Scientist: The target is a bacterial PD(D/E)XK endonuclease domain-containing protein.

Target sequence: MEFRDSASYGKRQEYIAVAELLKHNFDVYMTLVDDQGIDCVIRINHTRYLDVQIKARSKQAIPKDWAYYPRLQVPEGRNNHFFILYSEGANSYWTFPSSDIIRLANEQGTNVSMNRTGDNAGKYAIRAAGYSTVNDKCTPFPRFDKYRDENGFALIK

Starting minibinder: SELEKIAKELAKIIVKEGGFAKRREESFYRFFKFALEEAKKSGSKEALKELIEFLKIMLEILTN

In silico complex, binder last:
Amino acid sequence: MEFRDSASYGKRQEYIAVAELLKHNFDVYMTLVDDQGIDCVIRINHTRYLDVQIKARSKQAIPKDWAYYPRLQVPEGRNNHFFILYSEGANSYWTFPSSDIIRLANEQGTNVSMNRTGDNAGKYAIRAAGYSTVNDKCTPFPRFDKYRDENGFALIK
Amino acid sequence: SELEKIAKELAKIIVKEGGFAKRREESFYRFFKFALEEAKKSGSKEALKELIEFLKIMLEILTN
């Protein structure tokens, strides 16, 4: 509570997401922590390792951004790469296979997009929940329920 | 090292108090060792504060 530095607080949210993975009995190996998130590896078995990038949004961000994840560098042609998105404001996790992000960005009206111009060309963005100023509530979009919480964690195989 | 000892003790506490299987001790040890080493490397007051708060949150979750 007493620490209000938004950069440090945001990093805390990313570590909380890793702890949630550990709580769900995943065998997690952390590889990189920077200002863009956390990279880790989840060991499924001796021959199957998954690359995971964790992104978190804290309530210290403006409410419309509580579940907005811009500038994602999404690798192509991977069946072993996932993004795990945590929103403190929505109290939700989403697990997106990287191939699903690419597919959804090519479909209309999915809340997943790819930047086509500028310095961020080729990078993706996901909006996973909507914020209501009337209710002060961040509500997950139903279209992503197959990626959300337990449904999403079940995709990590 | 001192960080490894701290990480090992934290992992033991969490496995015991949180009711996790004993084999999970290694996973918690790796996580805490990594987090403590990152905080030491940064030297940042903000990173240490966030690490301390993270540890409090983990204990709260696991003891309640």
């Amino acid at each position: 509570m007493e620490f209000r530095d938004s950069a440090s607080y945001g990093k805390r949210q990313e570590y909380i997401a890793v702890a949630e993975l550990l709580k769900h009995n995943f065998d997690v190996y952390m590889t990189l922590v920077d200002d863009q998130g956390i990279d880790c590896v989840i060991r499924i078995n001796h021959t199957r390792y998954l690359d995971v990038q964790i992104k978190a949004r804290s309530k210290q961000a403006i409410p419309k951004d509580w579940a907005y994840y811009p500038r994602l560098q999404v690798p192509e042609g991977r069946n072993n790469h996932f993004f795990i998105l945590y929103s403190e404001g929505a109290n939700s996790y989403w697990t997106f296979p990287s191939s699903d992000i690419i597919r959804l960005a090519n479909e209309q009206g999915t809340n997943v997009s790819m930047n086509r111009t500028g310095d961020n060309a080729g990078k993706y963005a996901i909006r996973a929940a909507g914020y209501s100023t009337v209710n002060d509530k961040c509500t997950p979009f139903p279209r992503f329920d197959k990626y959300r919480d337990e449904n999403g964690f079940a995709l990590i195989k | 090292s001192e960080l490894e000892k701290i990480a090992k003790e934290l992992a033991k506490i969490i496995v015991k108090e949180g009711g996790f299987a004993k084999r999970r001790e290694e996973s918690f040890y790796r996580f805490f060792k990594f987090a403590l080493e990152e905080a030491k490397k940064s030297g940042s007051k903000e990173a240490l504060k966030e690490l301390i708060e993270f540890l409090k949150i983990m204990l709260e979750i696991l003891t309640n």

Colleague: Every structure, and every gain, loss or tie in binding, is computed rather than measured.

Scientist: What does S to E at position 42 of the binder do?

Colleague: It is predicted to bind worse. Neither side chain at this helix 2 position keeps a steady hold on the target, so the contacts don't explain the drop. The starting design remains the reference.

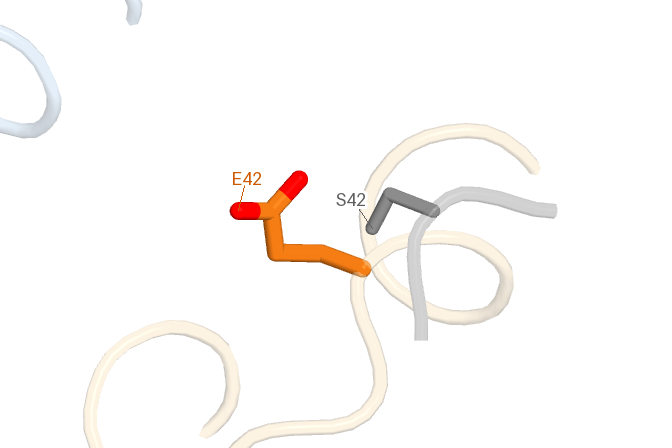
S to E at position 42, with no target residue nearby; close-ups show old side chains gray, new ones orange and target residues blue. Each close-up shows one of several predicted models, with close polar atoms joined by dashes; only those that persist from model to model count as bonds in the text.

Scientist: And L to I at position 62, in helix 3?

Colleague: Computed binding goes down sharply. L62 has no steady partner, and isoleucine only grazes the target's K23, which hardly accounts for it. Isoleucine's branch near the backbone may suit this helix end less well.

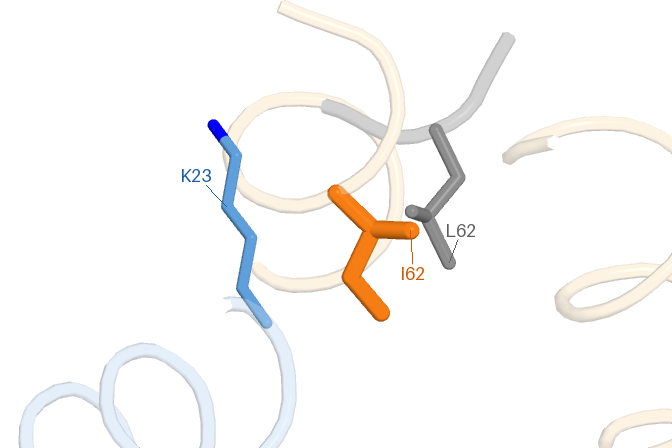
L to I at position 62, beside target K23.

Scientist: Suppose we combine F to E at position 20 with S to K at position 27.

Colleague: That candidate is predicted to bind far worse and cannot be placed reliably. In the reference, loop residue F20 rests against target K23, while S27 brushes target L22 and D27. Losing the ring may matter, but the two changes can't be separated.

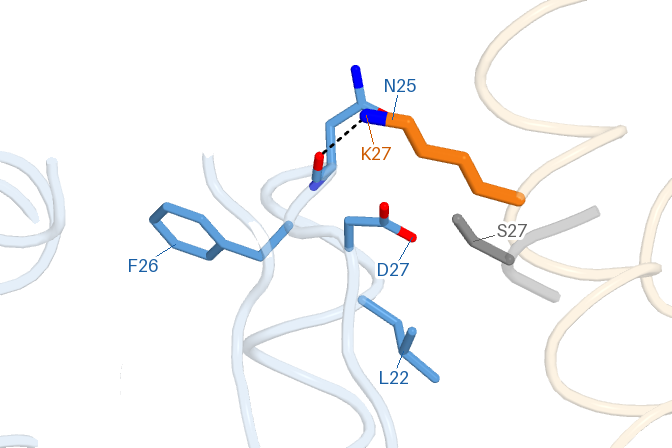
S to K at position 27, with target L22, N25, F26 and D27.

Scientist: What about F to Y at position 20?

Colleague: Computed binding goes up, and this becomes the reference. Tyrosine keeps a ring against target K23. The binder shifts, its R24 now lying against K23 and hydrogen-bonding to that backbone, and its S27 hydrogen-bonding to target N25. The gain may come from this reseating.

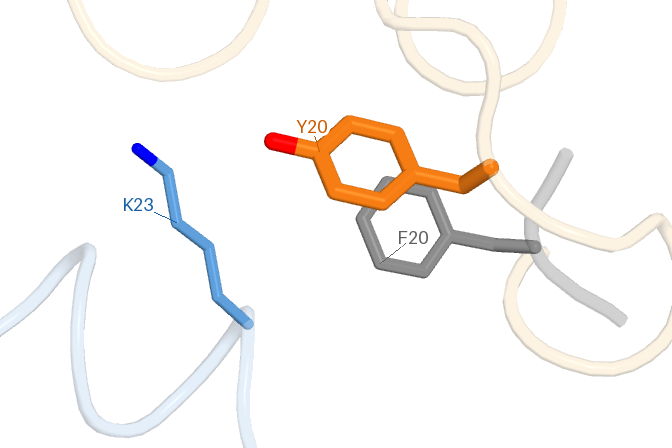
F to Y at position 20, beside target K23.

Scientist: How does E to S at position 60 compare?

Colleague: It is predicted to bind much worse, with no trustworthy placement. In the reference, E60 in helix 3 forms a salt bridge with target R12. Serine is short and uncharged, so it probably forfeits that attraction.

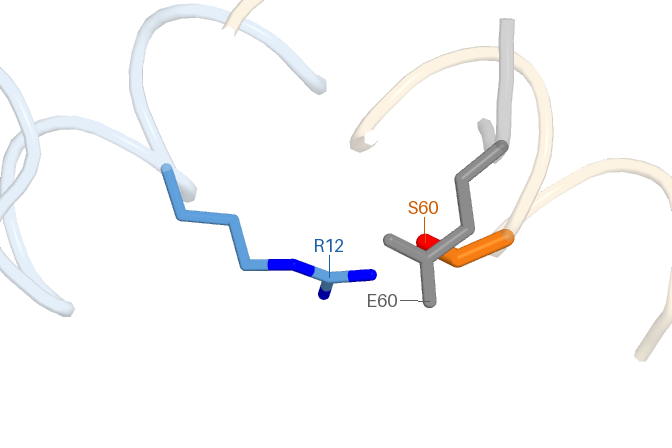
E to S at position 60, overlaid on the reference pose, with target R12.

Scientist: And L to R at position 62?

Colleague: Computed binding falls steeply, and the pose is uncertain. In the current reference, L62 nestles against target A19, L22 and K23. Arginine would bring a positive charge to a largely greasy patch beside a lysine. Since isoleucine also fares badly, leucine's shape may matter too.

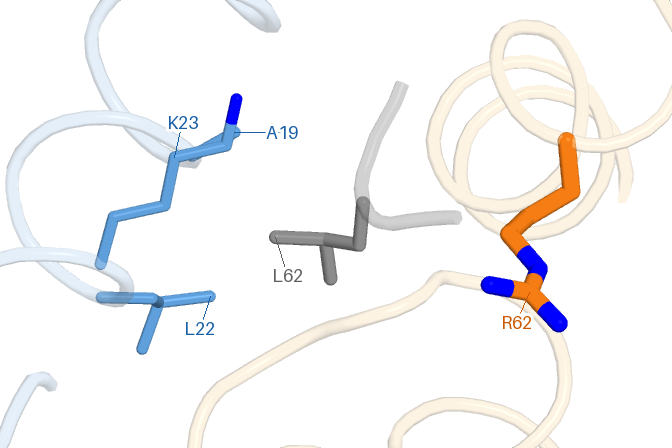
L to R at position 62, overlaid on the reference pose, with target A19, L22 and K23.

Scientist: What happens with M to Q at position 58?

Colleague: The candidate is predicted to bind worse. M58 in helix 3 presses on target Y15 and A19, whereas glutamine only skims those and R12 and I16. The binder shifts, trading some contacts for others. A polar amide seems a poor substitute on this hydrophobic surface.

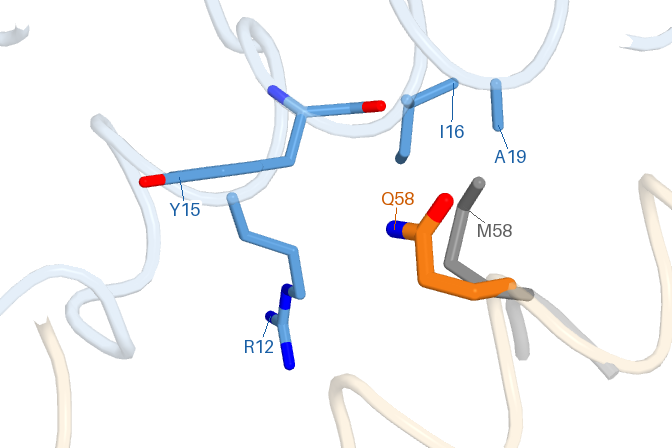
M to Q at position 58, shown in the new pose, with target R12, Y15, I16 and A19.

Scientist: Take F to L at position 54, also in helix 3.

Colleague: This is predicted to bind better and becomes the reference. Phenylalanine contacts target Y15 and M30; leucine contacts R12 and Y15. As the binder shifts, its R30 hydrogen-bonds to target V28's backbone and lies against Y29, and its F34 reaches Y15. The links from binder R24 to K23 and S27 to N25 go. The smaller hydrophobic residue may let both helices settle around Y15.

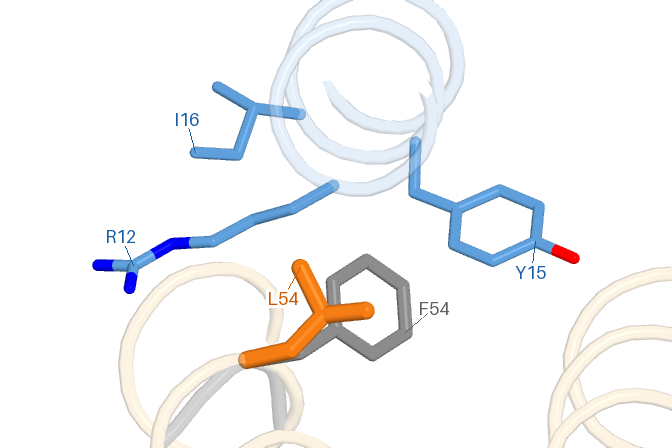
F to L at position 54, shown in the new pose, with target R12, Y15 and I16.

Scientist: What of K to E at position 5 together with A to V at position 35?

Colleague: Computed binding goes up, and both changes enter the reference. Position 5, in helix 1, has no steady target contact either way. Position 35, in helix 2, meets target Y15 before and after. Valine may fill that space more fully, but neither change can be credited alone.

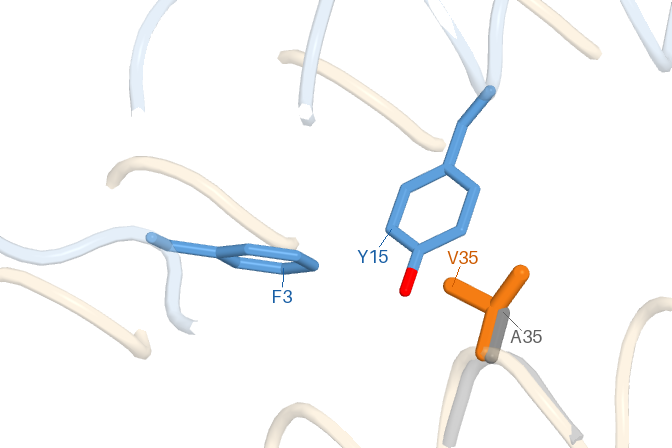
A to V at position 35, with target F3 and Y15.

Scientist: And A to V at position 47 with I to Q at position 61?

Colleague: Predicted binding is about the same, so the reference stays. A47 grazes target F3, while valine has no steady partner. I61 lies against target A19, E20 and K23. Glutamine keeps the A19 contact and a backbone hydrogen bond to K23, adding hydrogen bonds to E20 and I16's backbone. Binder Y20 loses target K23, and E50 and L54 lose F3, so gains and losses may cancel.

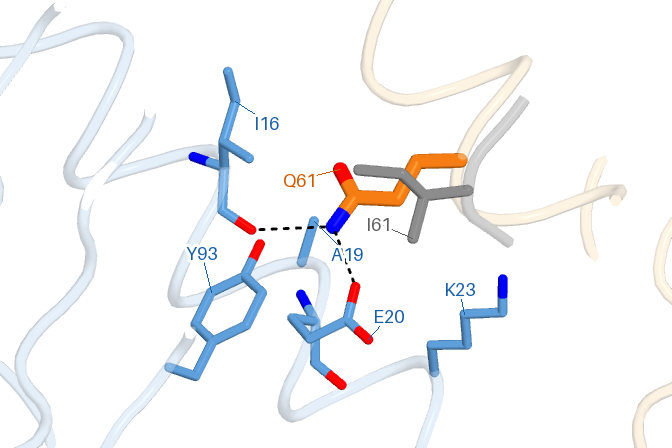
I to Q at position 61, with target I16, A19, E20, K23 and Y93.

Scientist: What does E to D at position 38 do?

Colleague: Computed binding barely moves, and the change isn't kept. E38 in helix 2 touches target M1 and sits near the like-charged E2. The shorter aspartate hydrogen-bonds to target Y15 instead, but binder E50 and L54 lose target F3, perhaps offsetting that.

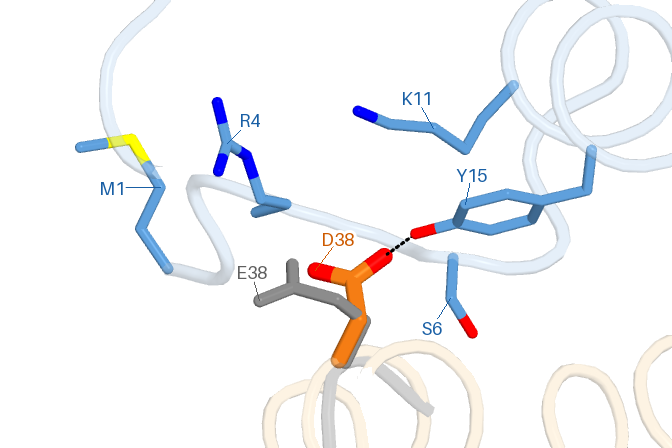
E to D at position 38, with target M1, R4, S6, K11 and Y15.

Scientist: How about F to L at position 34 plus E to I at position 38?

Colleague: The pair is predicted to bind far worse, with no dependable pose. In the reference, F34 spans target Y15 and M30, and E38 touches M1. Leucine may be too small to cover the ring's patch, though isoleucine at 38 could also contribute.

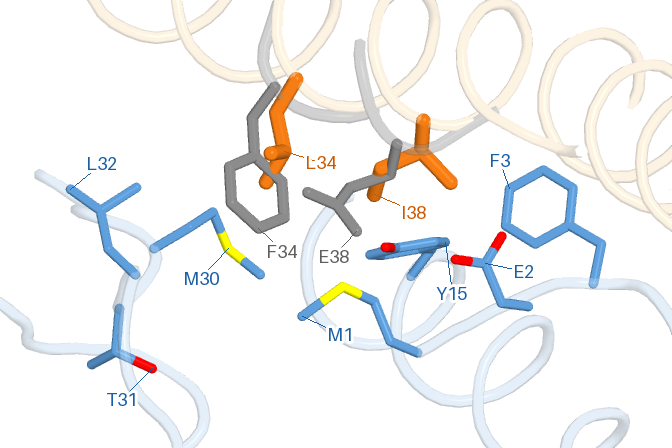
F to L at position 34 and E to I at position 38, overlaid on the reference pose, with target M1, E2, F3, Y15, M30, T31 and L32.

Scientist: And F to L at position 28?

Colleague: Predicted binding is essentially unchanged, and the reference stands. Both side chains at this helix 2 position rest on target L22, suggesting that a hydrophobic residue suffices without a ring.

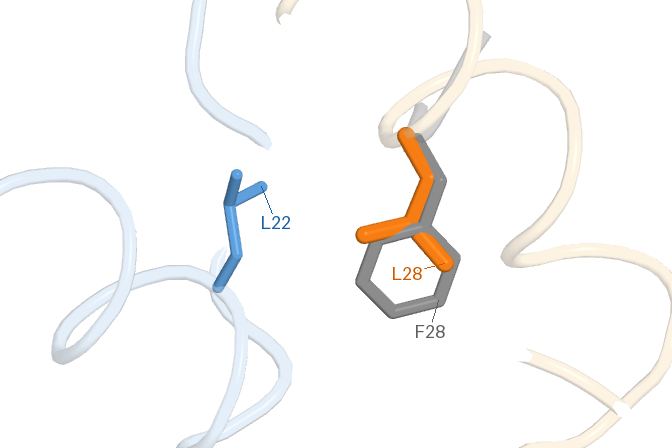
F to L at position 28, beside target L22.

Scientist: Consider Y to K at position 20 with F to I at position 34.

Colleague: Computed binding goes down a long way. Unlike tyrosine, lysine scarcely reaches target K23, and it shares that residue's charge. Isoleucine keeps target M30 but loses Y15. Binder F31 gains target A19, while I61 loses its backbone hydrogen bond to K23. Either missing ring could be responsible.

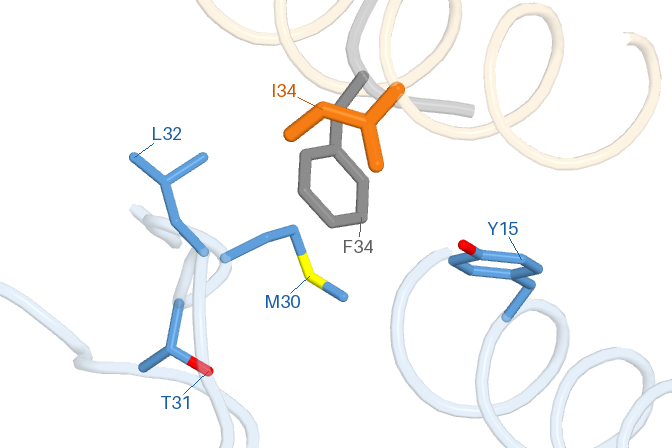
F to I at position 34, with target Y15, M30, T31 and L32.

Scientist: What about E to K at position 38?

Colleague: It is predicted to bind about as well as the reference, which stays. Lysine replaces the like-charge pairing with a salt bridge to target E2, and touches F3. Charge pairing with this terminal loop apparently counts for little, perhaps because it is exposed to water.

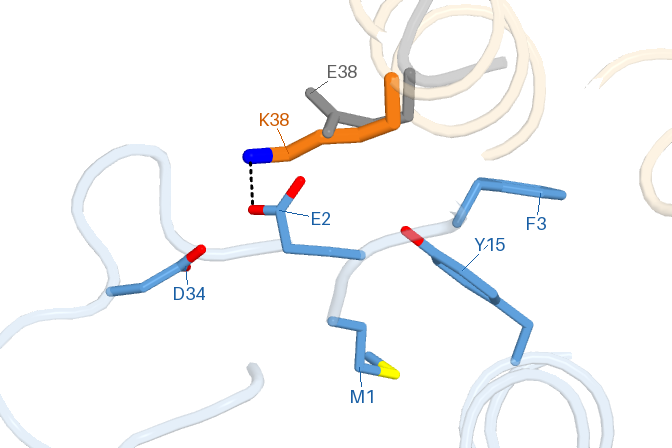
E to K at position 38, with target M1, E2, F3, Y15 and D34.

Scientist: And S to L at position 42 with A to R at position 47?

Colleague: Computed binding holds roughly level, so neither is kept. S42 brushes target E2 and R4, while leucine finds no steady partner. Position 47 swaps a faint contact with target F3 for faint ones with D5 and S8. Both seem peripheral.

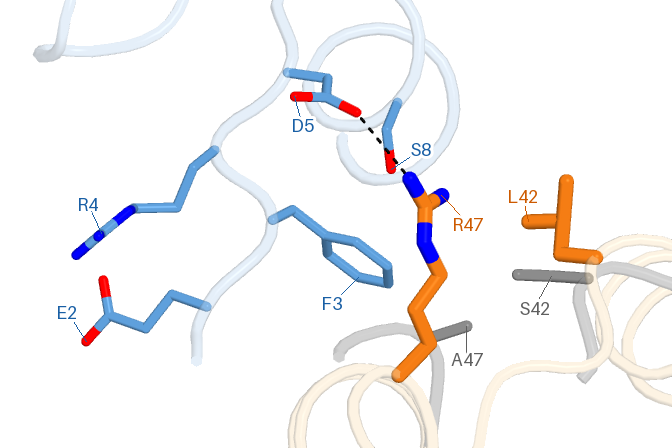
S to L at position 42 and A to R at position 47, with target E2, F3, R4, D5 and S8.

Scientist: Which design comes out best overall?

Colleague: The one carrying K to E at position 5, F to Y at position 20, A to V at position 35 and F to L at position 54. It is predicted to bind far better than the start, with a confidently modelled interface.

Its sequence: SELEEIAKELAKIIVKEGGYAKRREESFYRFFKFVLEEAKKSGSKEALKELIELLKIMLEILTN

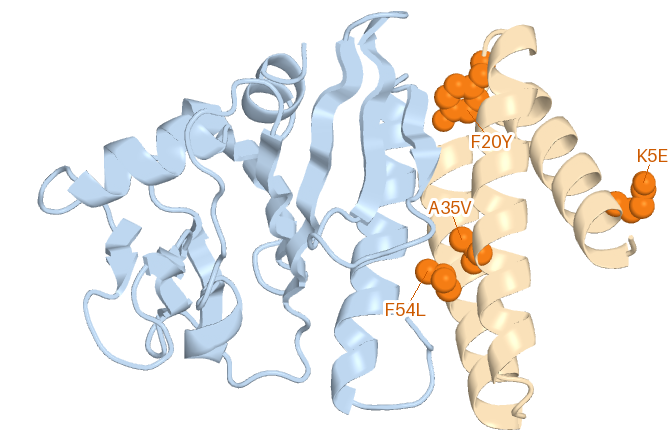
The final complex, with the target pale blue, the binder pale orange and side chains that differ from the start as orange spheres.

Scientist: So what does this target want from a binder?

Colleague: The predictions favor hydrophobic cover over the target's Y15, A19, L22 and M30, supplied by binder F31, F34, V35, L54, M58 and L62, with F or L at 28. They favor leucine over phenylalanine at 54, tyrosine at 20 against target K23, and probably a ring at 34.

Around that core, binder R24 hydrogen-bonds to target N25 and L22's backbone, and R30 pairs with target D27, though neither is varied here. E60 looks worth keeping, even though its salt bridge to target R12 isn't evident in the final model. Position 38 accepts either charge, and 61 tolerates glutamine in a paired change.

The predictions argue against glutamine at 58, serine at 60, isoleucine or arginine at 62, and glutamate at 42. Charged residues at 20 and aliphatic ones at 34 also look risky, although that evidence comes only from paired changes.